The target is a formate dehydrogenase from Gammaproteobacteria, possibly a single domain of it.

Target sequence: MKVSESSVEHLVKMANQIVANVPAITPEARIENAAAHMKRFWTPVMTAKLKEHASHGAGELSPEAVRAVGLV

Starting antibody Fv, numbered sequentially along each chain: VH: EVQLQQSGAELVKPGASVKLSCKASGYNSIFQIIHWVKQRPGRGLEWIGRIHLDEGYTKYNEKFKSKATLTVDKPSSTAYMQLSSLTSEDSAVYYCARELVLLAESTYYWGQGTTLTVSS VL: QAVVTQESALTTSPGETVTLTCRSSTGAVTTSNYANWVQEKPDHLFTGLIGGTSNRTPGVPARFSGSLIGNKAALTITGAQTEDEAIYFCALYISDDEVFGGGTKLTVL

Here is the predicted structure of the unmutated complex.
Amino acid sequence: MKVSESSVEHLVKMANQIVANVPAITPEARIENAAAHMKRFWTPVMTAKLKEHASHGAGELSPEAVRAVGLV
Amino acid sequence: EVQLQQSGAELVKPGASVKLSCKASGYNSIFQIIHWVKQRPGRGLEWIGRIHLDEGYTKYNEKFKSKATLTVDKPSSTAYMQLSSLTSEDSAVYYCARELVLLAESTYYWGQGTTLTVSS
Amino acid sequence: QAVVTQESALTTSPGETVTLTCRSSTGAVTTSNYANWVQEKPDHLFTGLIGGTSNRTPGVPARFSGSLIGNKAALTITGAQTEDEAIYFCALYISDDEVFGGGTKLTVL
């Protein structure tokens, strides 16, 4: 599967899963670690697509995922 | 499931180019990143760069930008590293290491290495 | 330019717990440095042990664990065995690069 060509729906699911699964002691650390994950492992096309989606209403992004995307 | 098959040993002359390969199994993860690493005796490990198998997106260690070119053949899940303008300093064992990224977890599998000897 | 520093050599005995450390010249090591540990045995046999600070690669013995201790990444071998005699490298993600430490030669006597 080509991750960079994924629908924005798929990127939303991935972001929510990352936030739910990153190891962290506090909610703030979880958000920061999720953002770091996307910065390290997502390609520029993926991050741009998800940030564009979030700027027009977060849709199905969890509150923590919205905050994480804001830090990418 | 997790296989990295590297190409065989190379003996080449200074000034030539060589293309090393690293074939990964094409199933199991949304993200597969191939790192390339150089090892010379007594000099530890040097990170050359990484490439995303699915997209071909690359990042290079600045030291190697003019020496190495990383590419992928997506249908075969094969990463390539071309080394140009070879000198004796390029004689080393070159590894690929597969980083599997799944649900915020990262694990590594290393290839068997390819020995490159640059000799006149 | 970032430097990653490891102990050059450590000696332990079978059954003992030993901890190897990995320090960054740029500051405290955090989970955002994605510390990973690789074991090198004779004939250039490389085995990935830990990725993402603490994620053990499948098939790696449970006696190997990764963590953050005192601003450093750490690899702990709980109950060292003679076959653990090897060189251990860490790598840290720093400024979008991977930076390897110099390696720790672990002797098990």
């Amino acid at each position: 599967m080509k991750v960079s060509e994924s629908s924005v729906e798929h990127l939303v699911k991935m972001a929510n899963q990352i936030v739910a699964n990153v190891p962290a002691i506090t909610p703030e650390a979880r958000i920061e670690n999720a953002a770091a994950h996307m910065k390290r492992f997502w390609t520029p096309v993926m991050t741009a697509k998800l940030k564009e989606h979030a700027s027009h209403g977060a849709g199905e992004l969890s509150p923590e995922a919205v905050r994480a995307v804001g830090l990418v | 499931e997790v296989q990295l098959q590297q190409s065989g040993a190379e003996l080449v002359k200074p000034g030539a180019s060589v293309k090393l390969s690293c074939k990964a199994s094409g199933y199991n993860s949304i993200f597969q990143i191939i790192h390339w690493v150089k090892q010379r005796p007594g000099r530890g490990l040097e990170w050359i760069g990484r490439i995303h198998l699915d997209e071909g997106y690359t990042k290079y260690n600045e030291k190697f930008k003019s020496k190495a070119t990383l590419t992928v053949d997506k249908p075969s899940s094969t990463a390539y590293m071309q080394l140009s303008s070879l000198t004796s300093e390029d004689s080393a064992v070159y590894y690929c290491a597969r980083e599997l990224v799944l649900l915020a977890e990262s694990t590594y599998y290393w290839g068997q290495g390819t020995t490159l000897t640059v000799s006149s | 330019q970032a430097v990653v520093t490891q102990e050059s050599a450590l000696t332990t005995s079978p059954g003992e717990t030993v901890t190897l450390t990995c320090r960054s010249s740029t500051g405290a090591v955090t989970t955002s440095n994605y510390a990973n540990w690789v074991q090198e045995k004779p004939d250039h046999l490389f085995t990935g042990l830990i990725g993402g600070t603490s994620n053990r690669t499948p098939g790696v013995p449970a006696r190997f664990s990764g963590s953050l201790i005192g601003n450093k990444a750490a690899l702990t071998i709980t109950g060292a065995q003679t076959e653990d005699e090897a060189i251990y490298f860490c790598a840290l993600y720093i400024s979008d690069d991977e930076v390897f430490g110099g390696g720790t030669k672990l002797t098990v006597l």

All structures and changes in binding described here are computed, not measured.

## Variant 1

Consider heavy-chain F31Y + light-chain Y34L, which tends to worsen predicted binding. In the starting design, heavy-chain Phe31 in CDR-H1 rests against target Val3, Met14, Trp42 and Met46. Light-chain Tyr34 in CDR-L1 hydrogen-bonds to the backbone of target His37 and lies against Arg40 and Phe41. The variant has no reliable pose. A hydroxyl may be unwelcome in the greasy patch, and leucine cannot make tyrosine's hydrogen bond, but the effects cannot be separated.

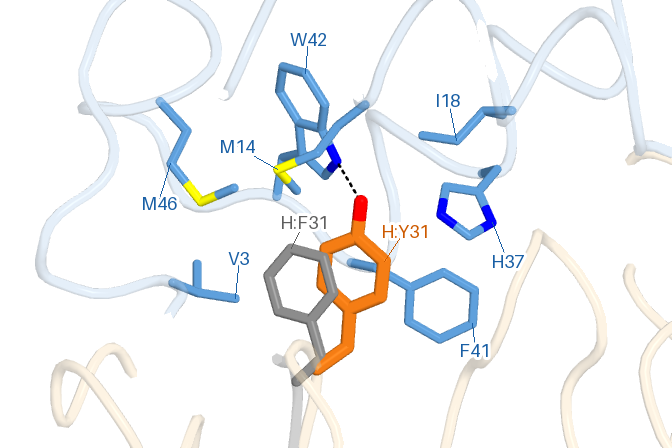
Heavy-chain F31Y near target Val3, Met14, Trp42 and Met46, with the old side chain gray, the new one orange and target residues blue. Throughout, dashed lines are the polar contacts of just the one model drawn; the text counts only contacts that most of the models share.

## Variant 2

Heavy-chain Y57K + L103H: a much worse binder, by prediction. Tyr57 in CDR-H2 covers target Thr43 and Pro44, while Leu103 in CDR-H3 meets target Gln17 and Asn21. Both replacements are more polar and may pack less well, though the complex is too uncertain to show how.

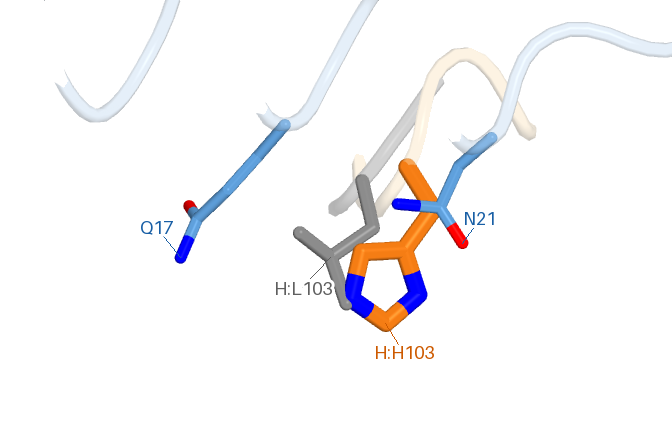
Heavy-chain L103H, laid onto the earlier pose, with target Gln17 and Asn21.

## Variant 3

Heavy-chain I30T + A104L is a large predicted gain for binding. Ala104 in CDR-H3 reaches only target Asn21 and Val22, whereas leucine also reaches Ile18 and His37. Position 30 in CDR-H1 only grazes target Met1, Val3 and Met14 as either residue, and threonine drops a faint contact with His10. Leucine filling spare hydrophobic space is the likelier explanation, although neither mutation is tested alone. Both are carried forward.

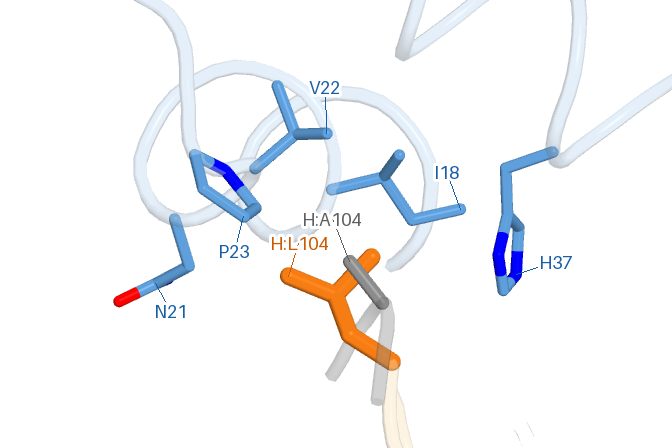
Heavy-chain A104L with target Ile18, Asn21, Val22 and His37.

## Variant 4

Think of heavy-chain S29I + L103R as a predicted downgrade to binding. In the best design so far, Leu103 sits against target Gln17 and Ile18, and its backbone hydrogen-bonds to His37. Arginine holds no stable contact there, and Ile29 loses serine's light touch on target Met1. Heavy-chain Tyr108 gains a hydrogen bond to target Arg40, which apparently does not compensate.

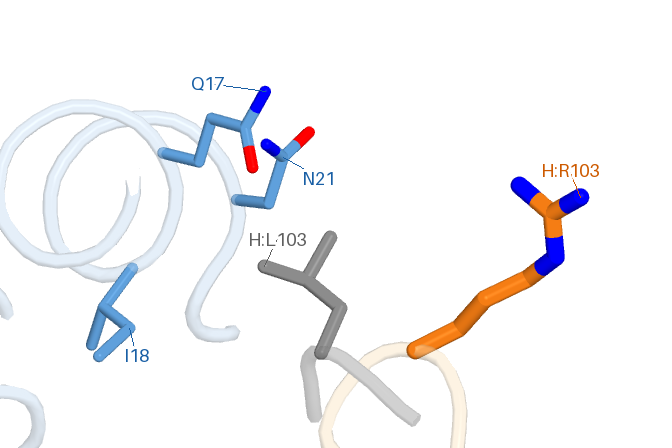
Heavy-chain L103R with target Gln17, Ile18 and Asn21.

## Variant 5

The predicted outcome of light-chain Y34L + Y93Q is a large loss of binding to the target. Tyr34 and Tyr93, the latter in CDR-L3, both lie against target Arg40, and aromatic rings are good partners for arginine's flat, charged end. Removing both rings, along with Tyr34's hydrogen bond, may explain why no dependable pose emerges.

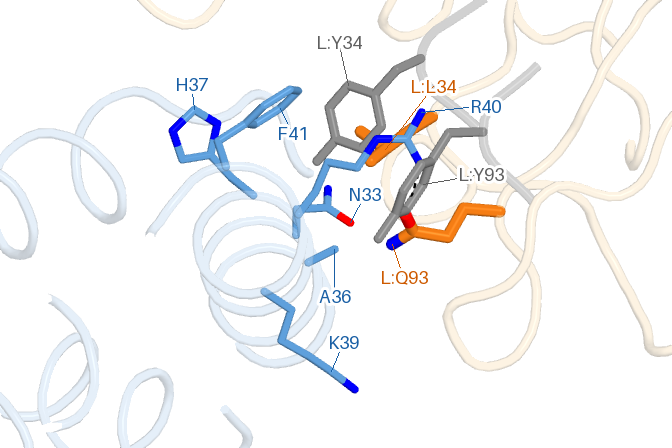
Light-chain Y34L + Y93Q with target His37, Arg40 and Phe41.

## Variant 6

Consider heavy-chain I33Y + light-chain Y34R, which is expected to worsen binding sharply. Heavy-chain Ile33 in CDR-H1 only brushes target Arg40 and Phe41, and tyrosine may be too bulky there. Light-chain Arg34 would replace a ring beside target Arg40 with a like charge. With the binding pose uncertain, both explanations are tentative.

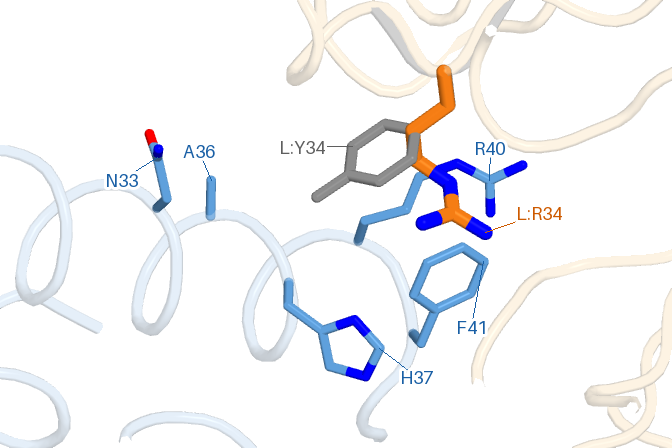
Light-chain Y34R, laid onto the earlier pose, with target His37, Arg40 and Phe41.

## Variant 7

Heavy-chain F31L + E99R: a far worse predicted binder. Phe31 sits among target Val3, Met14, Phe41 and Trp42, and Glu99 in CDR-H3 forms a salt bridge with target Arg40. The variant cannot be placed with confidence. Leucine keeps position 31 hydrophobic, so the stronger suspect is the charge reversal, which would turn attraction into repulsion.

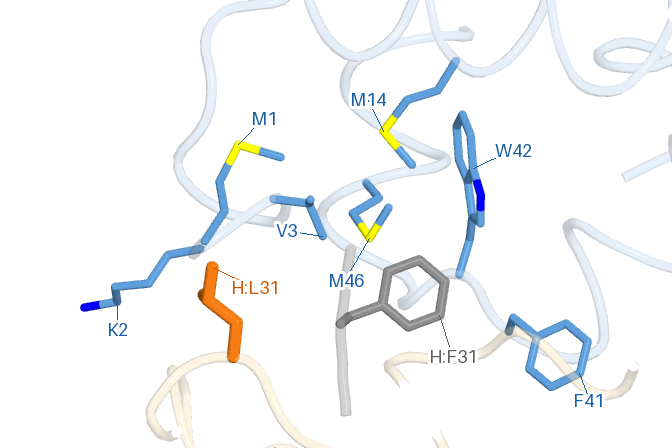
Heavy-chain F31L, laid onto the earlier pose, with target Val3, Met14, Phe41 and Trp42.

## Variant 8

Heavy-chain E55Y + light-chain Y34E is a large loss for predicted binding. Heavy-chain Glu55 in CDR-H2 hydrogen-bonds to target Ser4 and Thr43 and touches Val45. Tyrosine rests on Val3 and Thr43 without those bonds. Light-chain Glu34 stays against target Arg40 and Phe41 but forms no salt bridge and loses the bond to the His37 backbone.

Heavy-chain His52 also leaves target Thr43. The lost hydrogen bonds and packing seem to outweigh some favorable shifts: heavy-chain Glu99 meets target Phe41, light-chain Thr31 meets target Pro23, and heavy-chain Arg50 no longer sits close to the like-charged target Arg40.

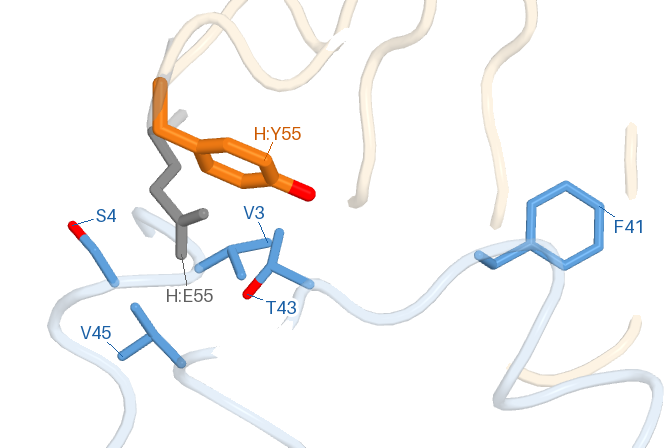
Heavy-chain E55Y with target Val3, Ser4, Thr43 and Val45.

## Variant 9

Think of heavy-chain H35F + light-chain Y93L as a major downgrade to modelled binding. Heavy-chain His35 in CDR-H1 just reaches target Arg40, while light-chain Tyr93 lies against it. The variant finds no convincing pose. Both replacements are purely hydrophobic, which may make poor surroundings for a charged arginine.

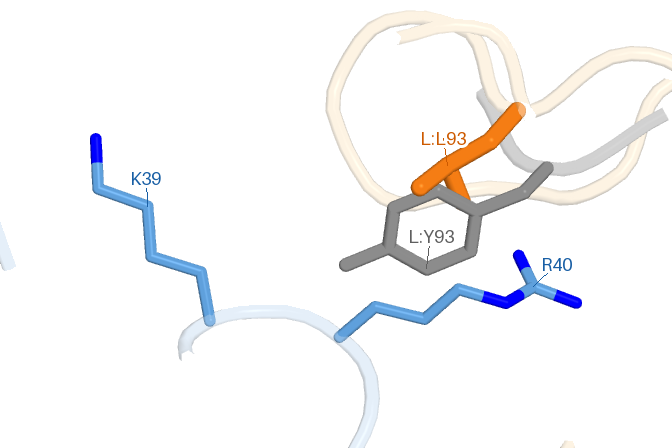
Light-chain Y93L with target Lys39 and Arg40.

## Variant 10

The outcome of heavy-chain H52T + L104F is a steep predicted loss of binding. His52 in CDR-H2 leans on target Thr43, and Leu104 fits among target Ile18, Asn21, Val22 and His37. Threonine may be too short for the first site, or phenylalanine too large for the second. The pose is too uncertain to tell.

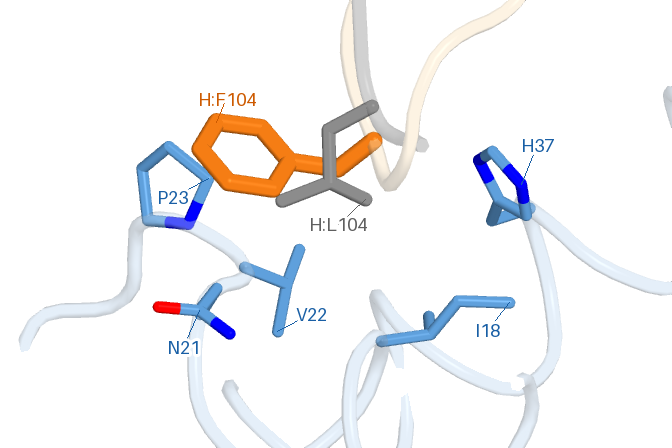
Heavy-chain L104F with target Ile18, Asn21, Val22 and His37.

## Variant 11

Consider heavy-chain I33Q + L103W, which tends to worsen computed binding greatly. Gln33 keeps only a faint contact with target Phe41. Trp103 merely skims target Asn21 and His37, giving up Leu103's packing on Gln17 and Ile18 and its backbone hydrogen bond. Heavy-chain Phe31 and Glu55 lose their packing on target Val3 and Ser4, respectively, although Tyr108 gains a hydrogen bond to target Arg40. The bulky indole may be pushing the interface out of register.

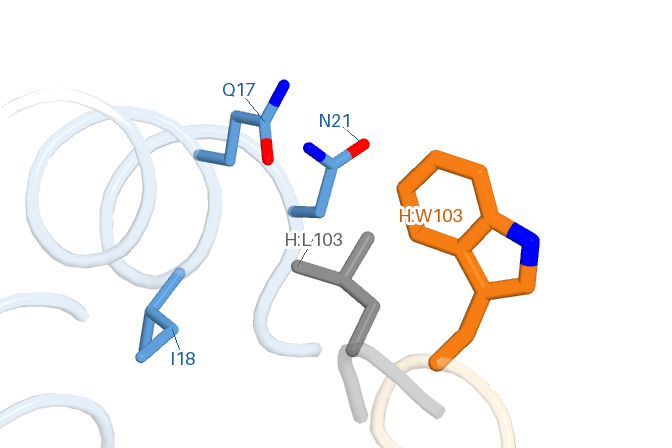
Heavy-chain L103W with target Gln17, Ile18 and Asn21.

## Variant 12

Heavy-chain L102E + light-chain S32T: a better binder, as modelled. Light-chain Ser32 in CDR-L1 hardly reaches target Asn33 and Ala36, whereas threonine, with its extra methyl group, packs against both. Neighboring light-chain Thr31 gains contact with target Pro23. Heavy-chain position 102 in CDR-H3 has no lasting target contact before or after, so the contacts cannot explain any part it plays. Both mutations are kept.

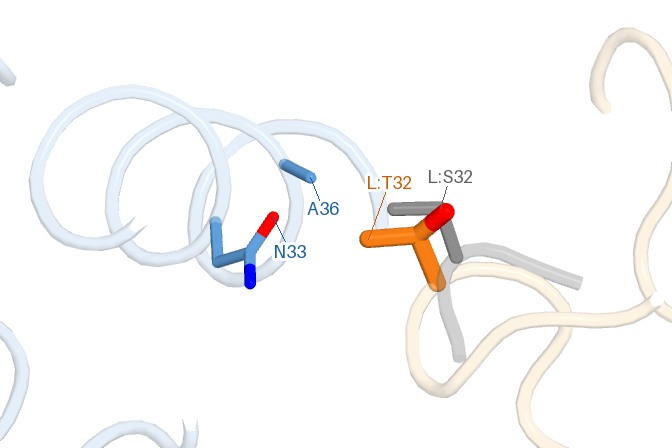
Light-chain S32T with target Asn33 and Ala36.

## Variant 13

Light-chain Y34T is a predicted loss for binding. Threonine hydrogen-bonds to target Arg40 and still touches Phe41, but loses tyrosine's packing on Arg40 and its bond to the His37 backbone. Light-chain Thr32 slips off target Asn33, while heavy-chain Ile33 settles against target Phe41. This single mutation suggests that a short polar side chain cannot replace tyrosine's reach and flat surface.

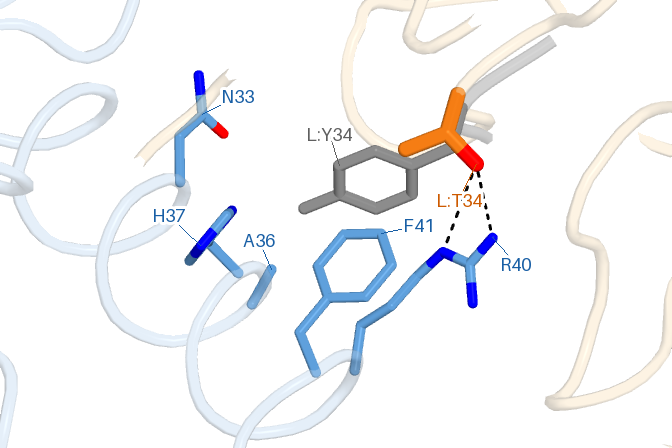
Light-chain Y34T with target Asn33, His37, Arg40 and Phe41.

## Variant 14

Think of heavy-chain E99F as a severe downgrade to predicted binding. Phenylalanine cannot form Glu99's salt bridge with target Arg40, and no trustworthy pose remains. With nothing else mutated, this points to the salt bridge as an anchor, though the ring's bulk may also hurt.

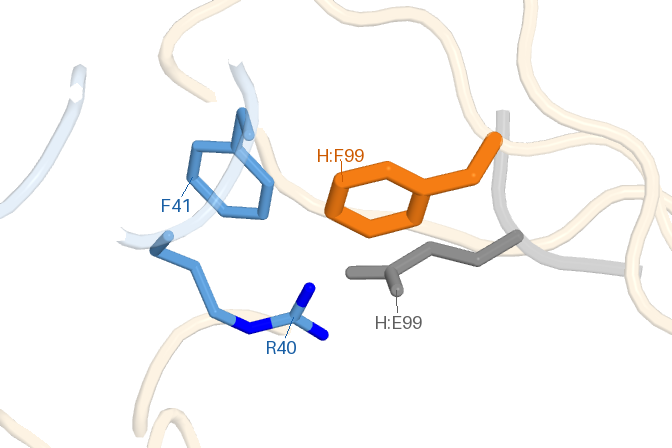
Heavy-chain E99F with target Arg40 and Phe41.

## Variant 15

The modelled outcome of heavy-chain I33L + light-chain Y93R is a large loss of binding. Heavy-chain Ile33 lightly touches target Arg40 and Phe41, and leucine is a mild change of shape. Light-chain Arg93 would put a positive charge where tyrosine lies against Arg40. That repulsion is the more plausible cause, but no reliable pose is available to confirm it.

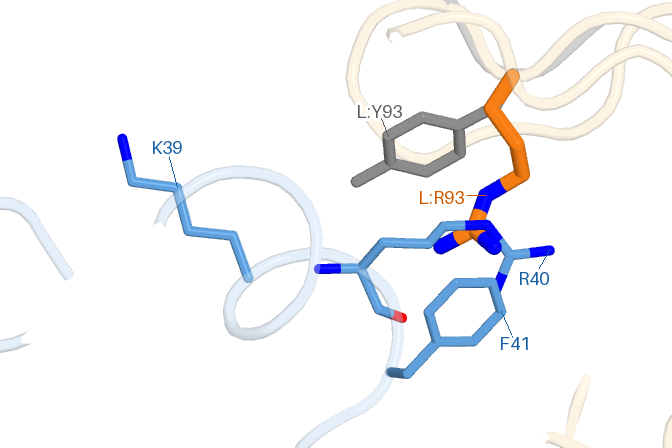
Light-chain Y93R, laid onto the earlier pose, with target Lys39, Arg40 and Phe41.

## Variant 16

Consider heavy-chain E55D, which tends to leave predicted binding about the same. The shorter aspartate keeps glutamate's hydrogen bond and packing with target Thr43 but no longer reaches Ser4 or Val45. The Thr43 interaction therefore seems to be the one that matters. The best design so far retains Glu55.

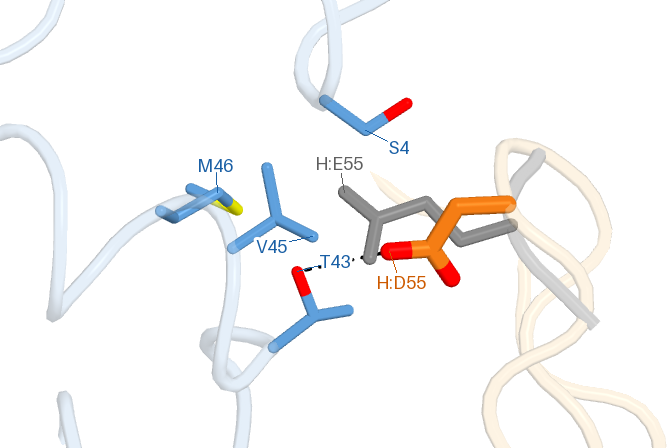
Heavy-chain E55D with target Ser4, Thr43 and Val45.

## Variant 17

Heavy-chain F31I: a better predicted binder. In the best design so far, Phe31 contacts target Val3, Trp42 and Met46. Isoleucine keeps Val3 and Met46 and trades Trp42 for Phe41, while heavy-chain Thr30 now packs against target Met14. The compact, branched side chain probably lets CDR-H1 sit more snugly on this hydrophobic patch. The mutation is kept.

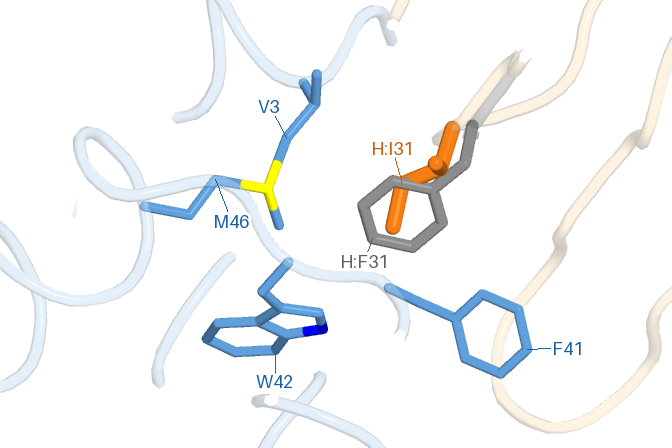
Heavy-chain F31I with target Val3, Phe41, Trp42 and Met46.

## What the predictions favor

The best design overall is variant 17, which carries heavy-chain I30T + F31I + L102E + A104L and light-chain S32T. It has a confidently modelled interface and is predicted to bind far better than the starting design.

Final sequence: VH: EVQLQQSGAELVKPGASVKLSCKASGYNSTIQIIHWVKQRPGRGLEWIGRIHLDEGYTKYNEKFKSKATLTVDKPSSTAYMQLSSLTSEDSAVYYCARELVELLESTYYWGQGTTLTVSS VL: QAVVTQESALTTSPGETVTLTCRSSTGAVTTTNYANWVQEKPDHLFTGLIGGTSNRTPGVPARFSGSLIGNKAALTITGAQTEDEAIYFCALYISDDEVFGGGTKLTVL

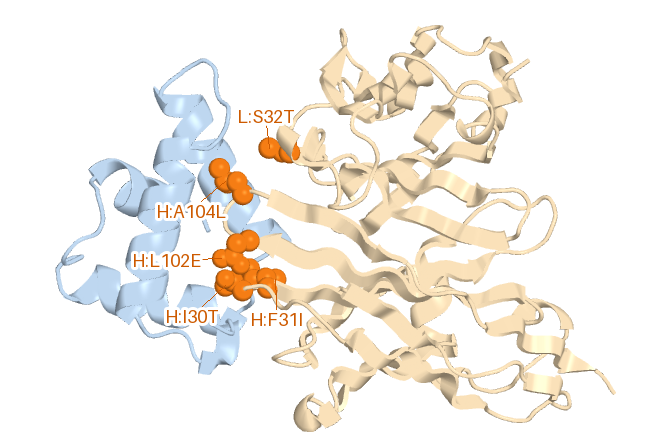
The final complex, with the target pale blue, the binder pale orange and side chains that differ from the start as orange spheres.

The predictions favor surrounding target Arg40 with acids and tyrosines. Heavy-chain Glu99 and light-chain Glu98 form salt bridges with it, and light-chain Tyr34 and Tyr93 lie against it, with Tyr34 also bonding to the target His37 backbone. Replacing Glu99 or Tyr34 is enough on its own to weaken predicted binding.

The target's nonpolar patches appear to suit medium-sized aliphatic side chains on the heavy chain: Ile31 against target Val3, Phe41 and Met46, Val101 against Phe41, Leu103 beside Gln17, and Leu104 among Ile18, Asn21, Val22 and His37. Target Thr43 takes a hydrogen bond from either acid at heavy-chain position 55, with heavy-chain His52 and Tyr57 packed alongside. At the edges, small threonines add contact: heavy-chain Thr30 with target Met14, and light-chain Thr32 with target Asn33 and Ala36.

The predictions argue against removing the acids or rings around target Arg40, adding positive charge beside it, or placing bulky aromatic or charged residues at heavy-chain positions 103 and 104. Much of this evidence comes from paired mutations, so it is firmest for heavy-chain positions 31, 55 and 99 and light-chain position 34, each of which is also changed alone.